# A nanobody against a class III-fold aminotransferase from Hyphomicrobiales

Target, a pyridoxal phosphate-dependent enzyme (possibly one domain of it): MKSLEKLFSRRLLAIAQKHPSVQRVAGQGLHWTVELHGPDWRSWRADTTEDPIASRVATRALEAGAVIGTSGEQVSLFLAPPLVISDREADQLLDALDHGLDIADEEHR

Starting nanobody: QVQLVESGGGLVQAGGSLRLSCAASGFTDGIGFVYWYRQAPGKEREWVAAINTFNGYTEYADSVKGRFTISRDNAKNTVYLQMNSLKPEDTAVYYCYVRNGGEYWGQGTQVTVSA

Backbone model:
């Protein structure tokens, strides 16, 4: 438990420093929220031509092998892996998040 | 209004200690990561330390590991940077920084370490 929390804390600190699209990382243990910021992203509606940014990041992470949740306002990503996740599985999840955030970085300005 | 206010800077001899404070106000949720950066004259701003205010997790730049300690007092919404064994190369303006609904920098506090 504590070593996994340390792994998530270390990786998410690095992710927050790396990705300009990330405006806030909040959480502890194995439950984390990664909030994004960008133009009009909180104004997203279902009748637009593009899926919301959080869903597009989550889809990219899924293509890399990880399931990541999204918030109702569609600008936050949720990490809530099972308690028994291995270090390697945790790193794979965080690698997928890191990869998916490249989409948000390109558009966040 | 979101604000970050640093304090505790000053002039100190090499080998000495200072404690910086970053008082945060105006945040409606928990803050998340709080960072200390510093900028020496003629140099780019560099990261020094960070803390997760939810769980107390800390990281440090290699240049300050073992000498600096970042800590928190969540009741006061304040983060501290305890700087021990100070060296002349630690001379800089020190800034706290938060990304929470925007990017927020304090105005900075000057630390000067004399030989």
């Amino acid at each position: 438990m504590k070593s996994l929390e340390k792994l998530f804390s270390r990786r998410l600190l690095a992710i927050a420093q790396k990705h300009p699209s990330v405006q806030r990382v909040a959480g502890q243990g194995l439950h984390w929220t990664v909030e994004l910021h960008g133009p009009d992203w909180r104004s997203w509606r279902a009748d637009t031509t593009e899926d919301p940014i959080a869903s597009r990041v989550a889809t990219r992470a899924l293509e890399a092998g990880a399931v990541i949740g999204t918030s109702g306002e569609q600008v936050s990503l949720f990490l809530a892996p099972p308690l028994v996740i291995s270090d390697r599985e945790a790193d794979q999840l965080l690698d997928a998040l890191d990869h998916g955030l490249d989409i948000a970085d390109e558009e966040h300005r | 209004q979101v604000q970050l206010v640093e304090s505790g800077g000053g002039l100190v001899q090499a080998g000495g200690s200072l404690r910086l404070s970053c008082a945060a106000s105006g945040f409606t949720d928990g803050i998340g990561f709080v960072y200390w950066y510093r900028q020496a004259p003629g140099k780019e701003r560099e990261w020094v330390a960070a803390i997760n205010t939810f769980n107390g997790y800390t990281e440090y730049a290699d240049s300050v590991k073992g000498r600096f300690t970042i800590s928190r007092d969540n009741a006061k919404n304040t983060v501290y940077l305890q700087m021990n064994s100070l060296k002349p190369e630690d001379t800089a303006v020190y800034y706290c920084y938060v990304r929470n609904g925007g990017e927020y920098w304090g105005q900075g506090t000057q630390v000067t370490v004399s030989a």

The site on the target comprised a helical face (Ser9, Arg10, Leu13, Ala14, Ala16, Gln17), strand residues (Gln23 to Gly27, Trp32, Glu35, His37) and loop residues (His19, Pro20, Val22, His108). Numbering is sequential along each chain, not by an antibody scheme. All structures and effects on binding reported here came from computation, not experiment.

Each candidate was made from, and compared with, the best design so far, called the template. Changes always refer to nanobody residues.

## The CDR2 edge

For p.Asn55His, the predicted effect was strongly negative. Asn55 had hydrogen-bonded to target Ser9, whereas the histidine candidate had no reliable binding pose. The rigid ring may have fitted poorly where the small amide had been.

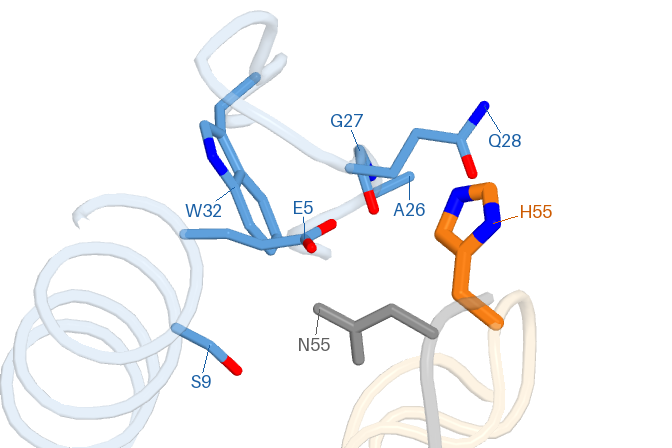
p.Asn55His near target Ser9 and Trp32, with the old side chain gray, the new one orange and target residues blue. Throughout, dashed lines are the polar contacts of just the one model drawn; a bond that most other predictions lack is treated as absent in the text.

## CDR1 against the helix

The p.Tyr35Ala candidate was expected to be a much weaker binder. Tyr35 had packed against target Gln17, and with only a methyl group left, no convincing complex emerged. Alanine was probably too short to replace the ring's surface.

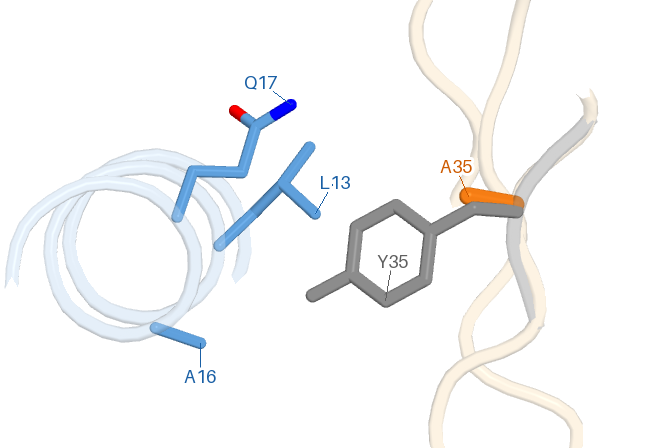
p.Tyr35Ala laid onto the template's pose, beside target Leu13, Ala16 and Gln17.

With p.Tyr35Ser, the predicted effect was negative, and the binding mode was uncertain. Serine retained a hydroxyl but little of the bulk that had rested on target Gln17, suggesting that a polar group alone was insufficient.

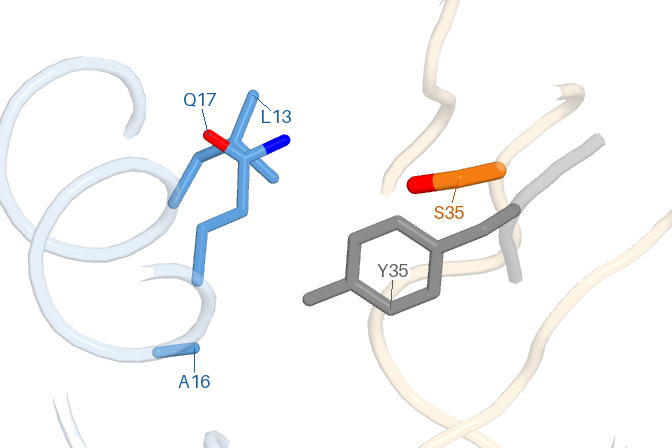
p.Tyr35Ser beside target Leu13, Ala16 and Gln17.

The change p.Tyr35Lys gave a much weaker predicted binder, which could not be placed with confidence. Lysine had length, but its flexible, charged chain was presumably a poor substitute for a flat ring against target Gln17.

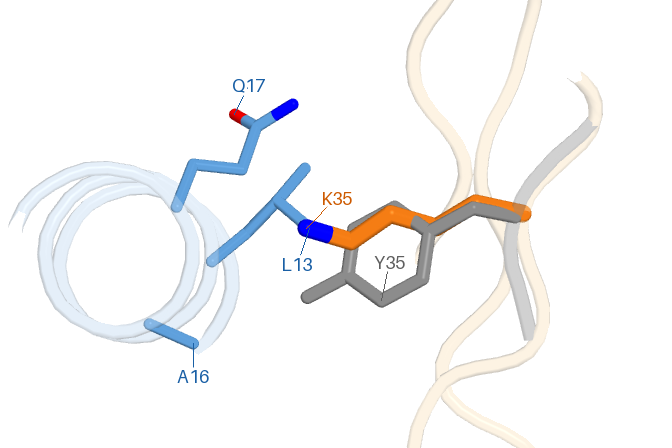
p.Tyr35Lys overlaid on the template's pose, with target Leu13, Ala16 and Gln17.

## CDR3 and the target backbone

The predicted effect of p.Arg99Tyr was strongly negative. Arg99 had hydrogen-bonded to the backbone of target Ala16, His19 and Val22 while packing on target Pro20 and Gln23. No dependable pose remained with tyrosine, whose single hydroxyl probably could not serve several carbonyls as a guanidinium group can.

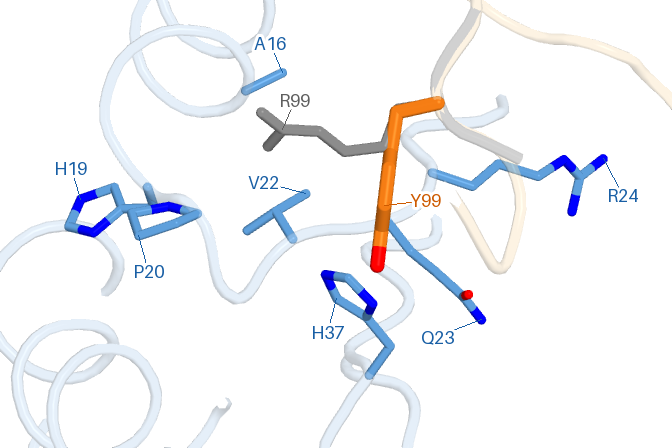
p.Arg99Tyr laid onto the template's pose, among target Ala16, His19, Pro20, Val22 and Gln23.

## CDR1 and CDR2 between helix and strand

Carrying both p.Phe33Ile and p.Tyr35Phe, the next candidate was expected to be a stronger binder, and it became the template. Ile33 kept the packing on target Leu13 and Val25 but gave up target Ala16. Phe35 still lay against target Gln17, so that contact did not need the hydroxyl.

Elsewhere, nanobody Asn52 gained a hydrogen bond to the backbone of target Val25, Phe54 reached target Gly27, and Asn100 hydrogen-bonded to target Arg24. Nanobody Arg99 lost its bond to target His19. The nanobody may have settled closer to the strand, but neither change could be credited alone.

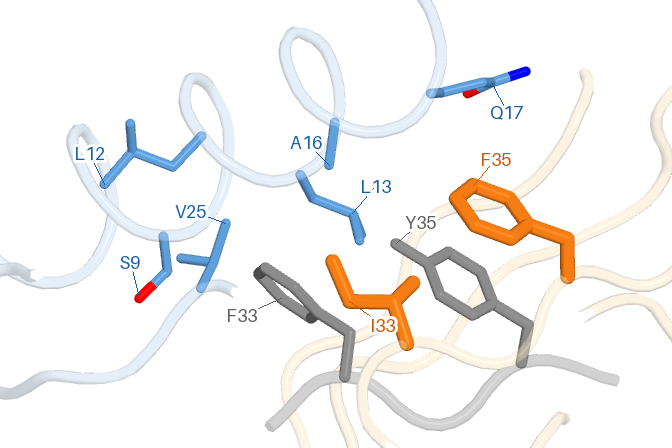
p.Phe33Ile and p.Tyr35Phe facing target Leu13, Ala16, Gln17 and Val25.

Together, p.Ile33Arg and p.Asn52Asp had a negative predicted effect and left the pose unresolved. Arginine put a charge where Ile33 had met the nonpolar target Leu13 and Val25. Aspartate lacked the amide donor with which Asn52 may have bonded to the backbone of that valine. Either could have been responsible.

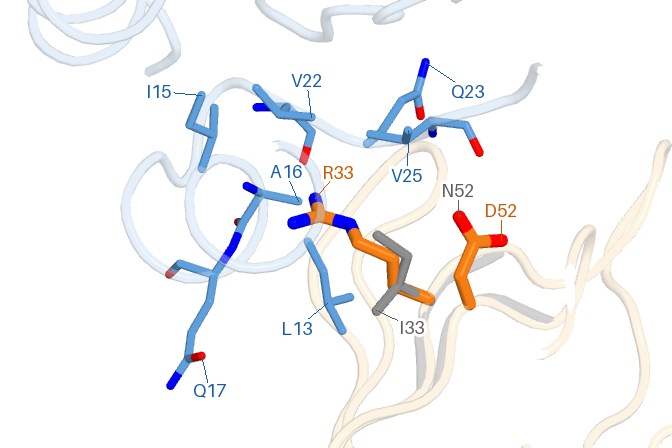
p.Ile33Arg and p.Asn52Asp laid onto the template's pose, near target Leu13, Ala16 and Val25.

The p.Ile31Thr candidate was expected to be a far weaker binder. Ile31, in CDR1, had made no steady contact with the target, yet with threonine no trustworthy pose was found. The contacts did not explain this result.

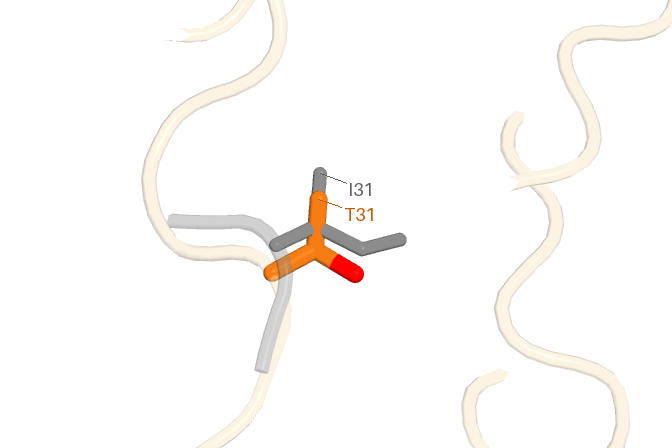
p.Ile31Thr, with no target residue close enough to be drawn.

## Along the helix and its adjoining loop

For p.Arg99Trp, the predicted effect was strongly negative, with no well-defined complex. The template's Arg99 had bonded to the backbone of target Ala16 and Val22 and packed on target Pro20 and Gln23. Like tyrosine, tryptophan offered bulk but only one donor, again suggesting that arginine's reach and multiple donors mattered.

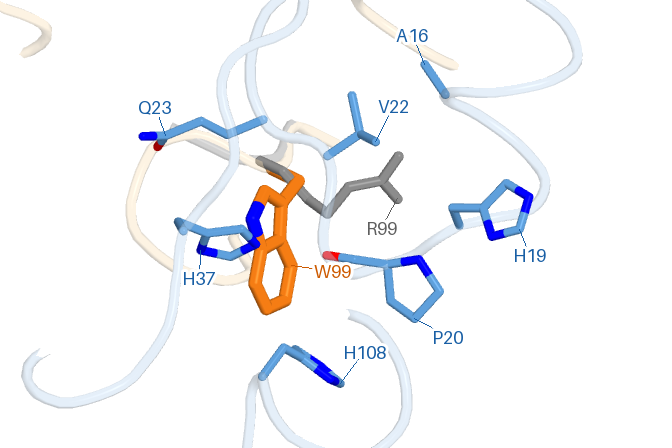
p.Arg99Trp overlaid on the template's pose, near target Ala16, Pro20, Val22 and Gln23.

A much weaker binder was predicted for p.Tyr57Leu. In CDR2, Tyr57 had covered target Ser9, Arg10 and Leu13, while the leucine candidate lacked a credible pose. A wholly nonpolar side chain may have suited this partly polar patch poorly.

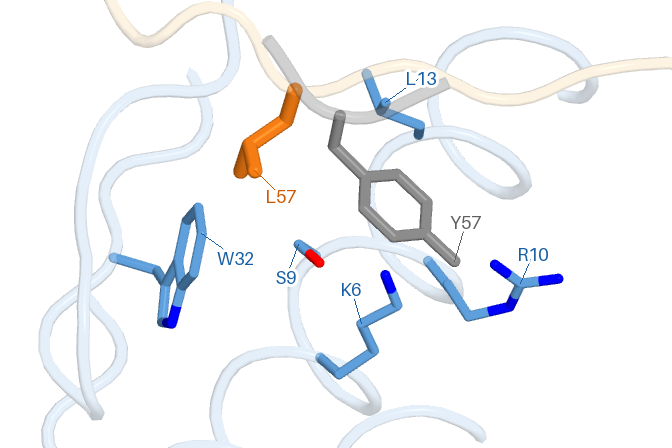
p.Tyr57Leu beside target Ser9, Arg10 and Leu13.

The change p.Phe35Leu had a strongly negative predicted effect. Phe35 had packed on target Gln17, and with leucine the nanobody's placement became uncertain. Hydrophobicity alone apparently did not replace the aromatic face.

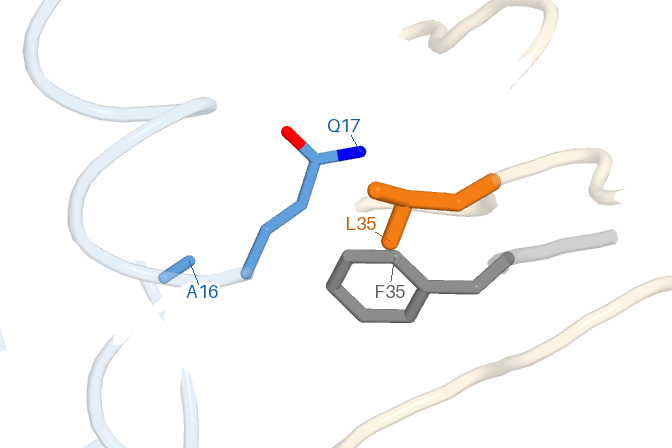
p.Phe35Leu beside target Ala16 and Gln17.

With p.Phe35Gly, the candidate was expected to be a much weaker binder and had no settled pose. Glycine removed the whole side chain facing target Gln17. Every nonaromatic residue tried here had fared worse, which pointed to a need for the ring.

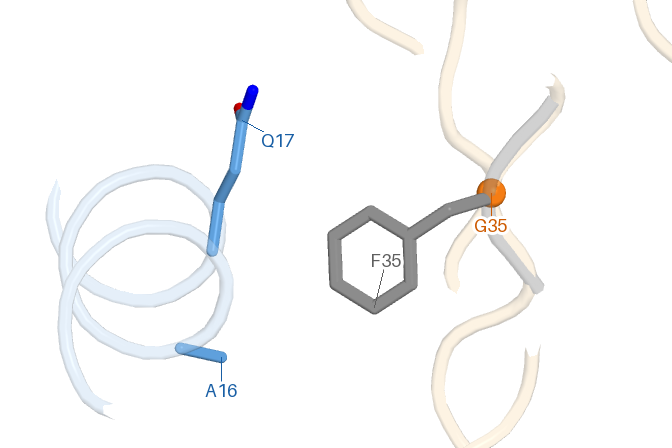
p.Phe35Gly laid onto the template's pose, opposite target Ala16 and Gln17.

## CDR3 and the strand

The predicted effect of p.Asn100Asp was positive, and the change was carried forward. The hydrogen bond from Asn100 to target Arg24 became a salt bridge, plausibly because a carboxylate of almost the same shape complemented the arginine's charge. Nanobody Phe35 added packing on target Ala16, and Arg99 regained the backbone of target His19. In exchange, nanobody Asp29 lost its own salt bridge to target Arg24, and Tyr57 left target Leu13.

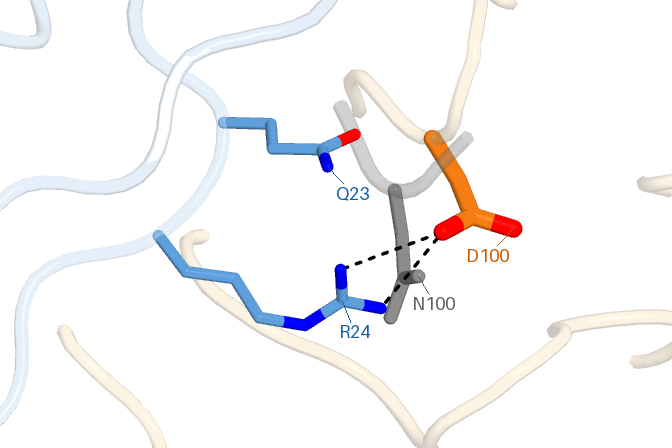
p.Asn100Asp next to target Gln23 and Arg24.

## CDR2 across the helix

For p.Glu59Gln, the predicted effect was neutral, so the template stayed. Glu59 had packed on target Arg10 and Leu13, whereas Gln59 packed on target Leu13 and Ala14. The negative charge seemed dispensable in this setting.

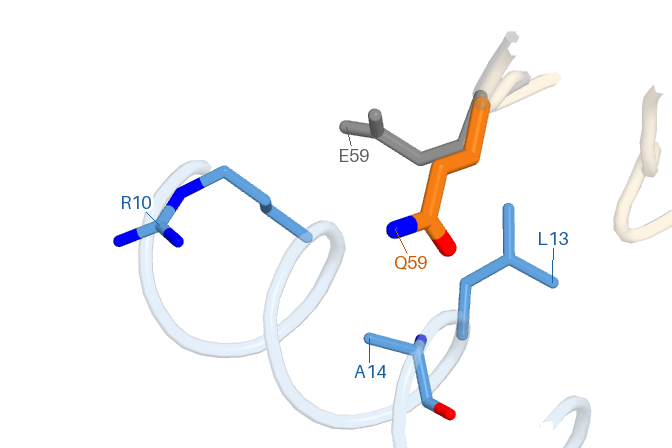
p.Glu59Gln with target Arg10, Leu13 and Ala14.

The p.Tyr57Thr candidate was expected to be a stronger binder and took over as the template. Tyr57 had by now touched only target Ser9 and Arg10; Thr57 kept both and restored packing on target Leu13. Threonine shares a hydroxyl with tyrosine, unlike the leucine tried on an earlier template, so a compact, partly polar group may have matched this mixed surface best.

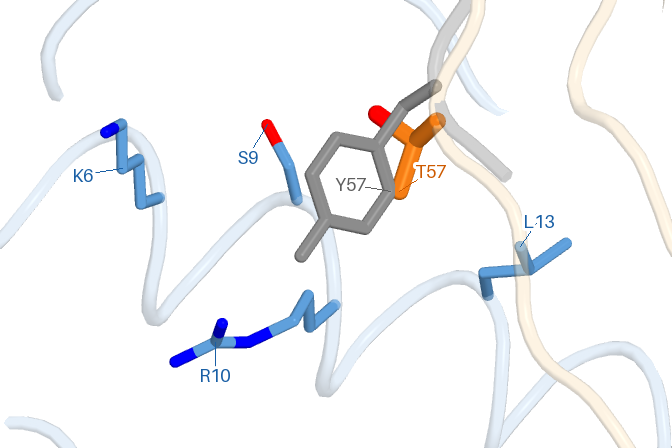
p.Tyr57Thr against target Ser9, Arg10 and Leu13.

Predicted binding was essentially unchanged by p.Asn55Glu, which was not retained. In this template, Asn55 only grazed target Ser9 and Trp32. Glu55 packed on that tryptophan, and nanobody Thr57 gained a hydrogen bond to target Ser9, without a net benefit. A flexible chain may have been easier to accommodate than the histidine ring, although the templates differed.

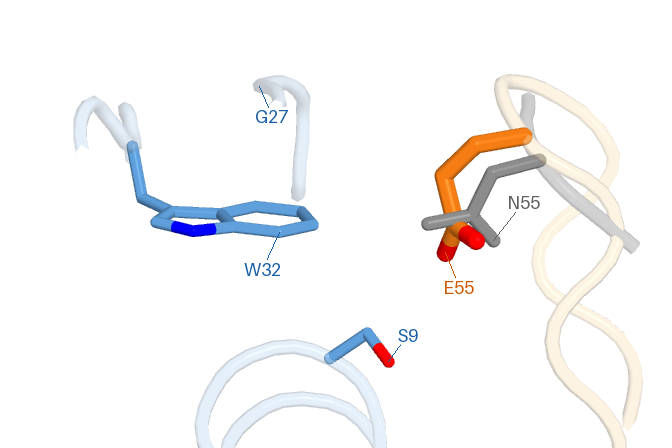
p.Asn55Glu near target Ser9, Gly27 and Trp32.

## The loops around the strand

Made on the current template, p.Ile31Thr had a positive predicted effect and was adopted. Where Ile31 had lacked a steady contact, Thr31 hydrogen-bonded to target Arg24, and nanobody Asp29 packed on the same arginine. The nanobody's Gly30 backbone bond and Asp100 salt bridge to it were lost.

The identical change had been strongly unfavorable before positions 100 and 57 were altered. The new hydroxyl may have been useful only in the altered setting, but the contacts did not establish why.

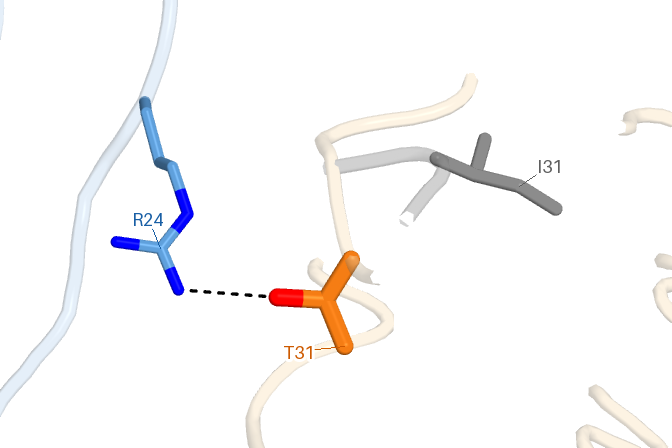
p.Ile31Thr beside target Arg24.

The predicted effect of p.Ile51Thr was negligible, and the template was kept. Both isoleucine and threonine made only glancing contact with target Leu13, so this CDR2 side chain probably contributed little to the interface.

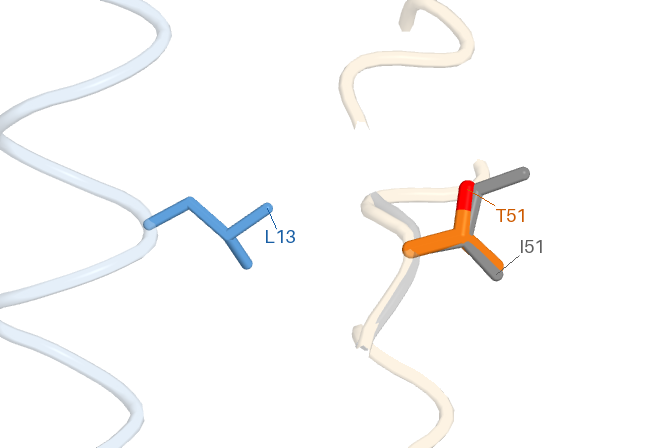
p.Ile51Thr near target Leu13.

Combining p.Phe54Gln with p.Gly102Gln gave a candidate expected to be a weaker binder. Phe54 had covered target Ala26 and Gly27, while Gln54 reached only the alanine. In CDR3, Gln102 merely brushed target His37, as glycine had.

Nanobody Asp100 recovered its salt bridge to target Arg24, but Thr31 and Asp29 lost their contacts with that arginine. Asp29 also no longer sat near the like charge of target Glu35. Losing a flat ring over an exposed stretch of strand was a plausible cause, though the two changes were not separated.

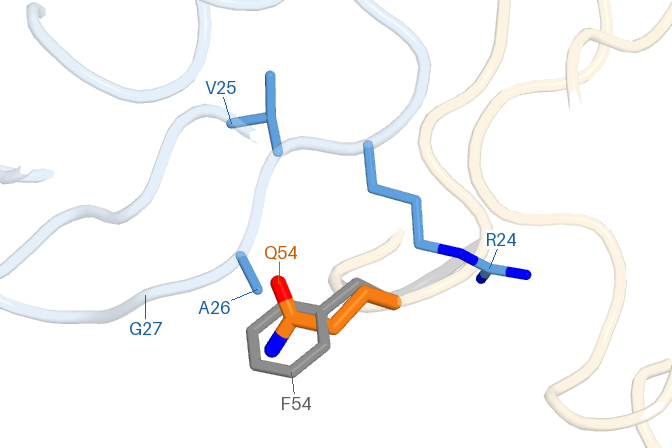
p.Phe54Gln beside target Arg24, Val25, Ala26 and Gly27.

## The assembled interface

The best design carried p.Ile31Thr, p.Phe33Ile, p.Tyr35Phe, p.Tyr57Thr and p.Asn100Asp. It was expected to be a much stronger binder than the starting nanobody, and its interface was modelled with confidence.

Its sequence: QVQLVESGGGLVQAGGSLRLSCAASGFTDGTGIVFWYRQAPGKEREWVAAINTFNGTTEYADSVKGRFTISRDNAKNTVYLQMNSLKPEDTAVYYCYVRDGGEYWGQGTQVTVSA

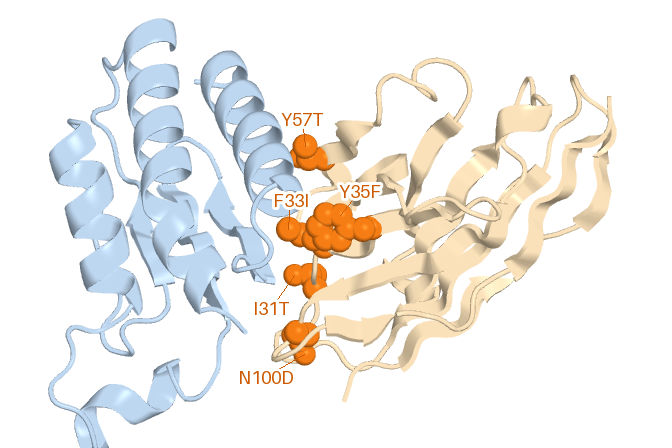
The whole complex, with the target pale blue, the nanobody pale orange and side chains that differ from the start as orange spheres.

## What the target favored

On the helix, the predictions favored an aromatic ring at nanobody position 35 against target Ala16 and Gln17, with framework Trp47 also meeting that glutamine. They favored nonpolar packing from Ile33 on target Leu13 and Val25, and a small hydroxyl-bearing residue at 57 over target Ser9, Arg10 and Leu13. At the adjoining loop, they favored arginine at 99, which in the best design bonded to the backbone of target Ala16, His19, Pro20 and Val22.

Along the strand, the preferred model had nanobody Asn52 bonding to the backbone of target Val25, Phe54 covering target Ala26 and Gly27, and the Gly101 backbone bonding to target Gln23. Target Arg24 favored polar or acidic partners, although Asp100 ceded its contact to Thr31, whose benefit depended on the template. Nanobody positions 51 and 59 tolerated the changes tried, even though Glu59 formed a salt bridge with target Arg10 in the best design.

The predictions argued against nonaromatic residues at 35, aromatic replacements for Arg99, leucine at 57 and histidine at 55. They also disfavored arginine at 33 paired with aspartate at 52, and glutamine at both 54 and 102.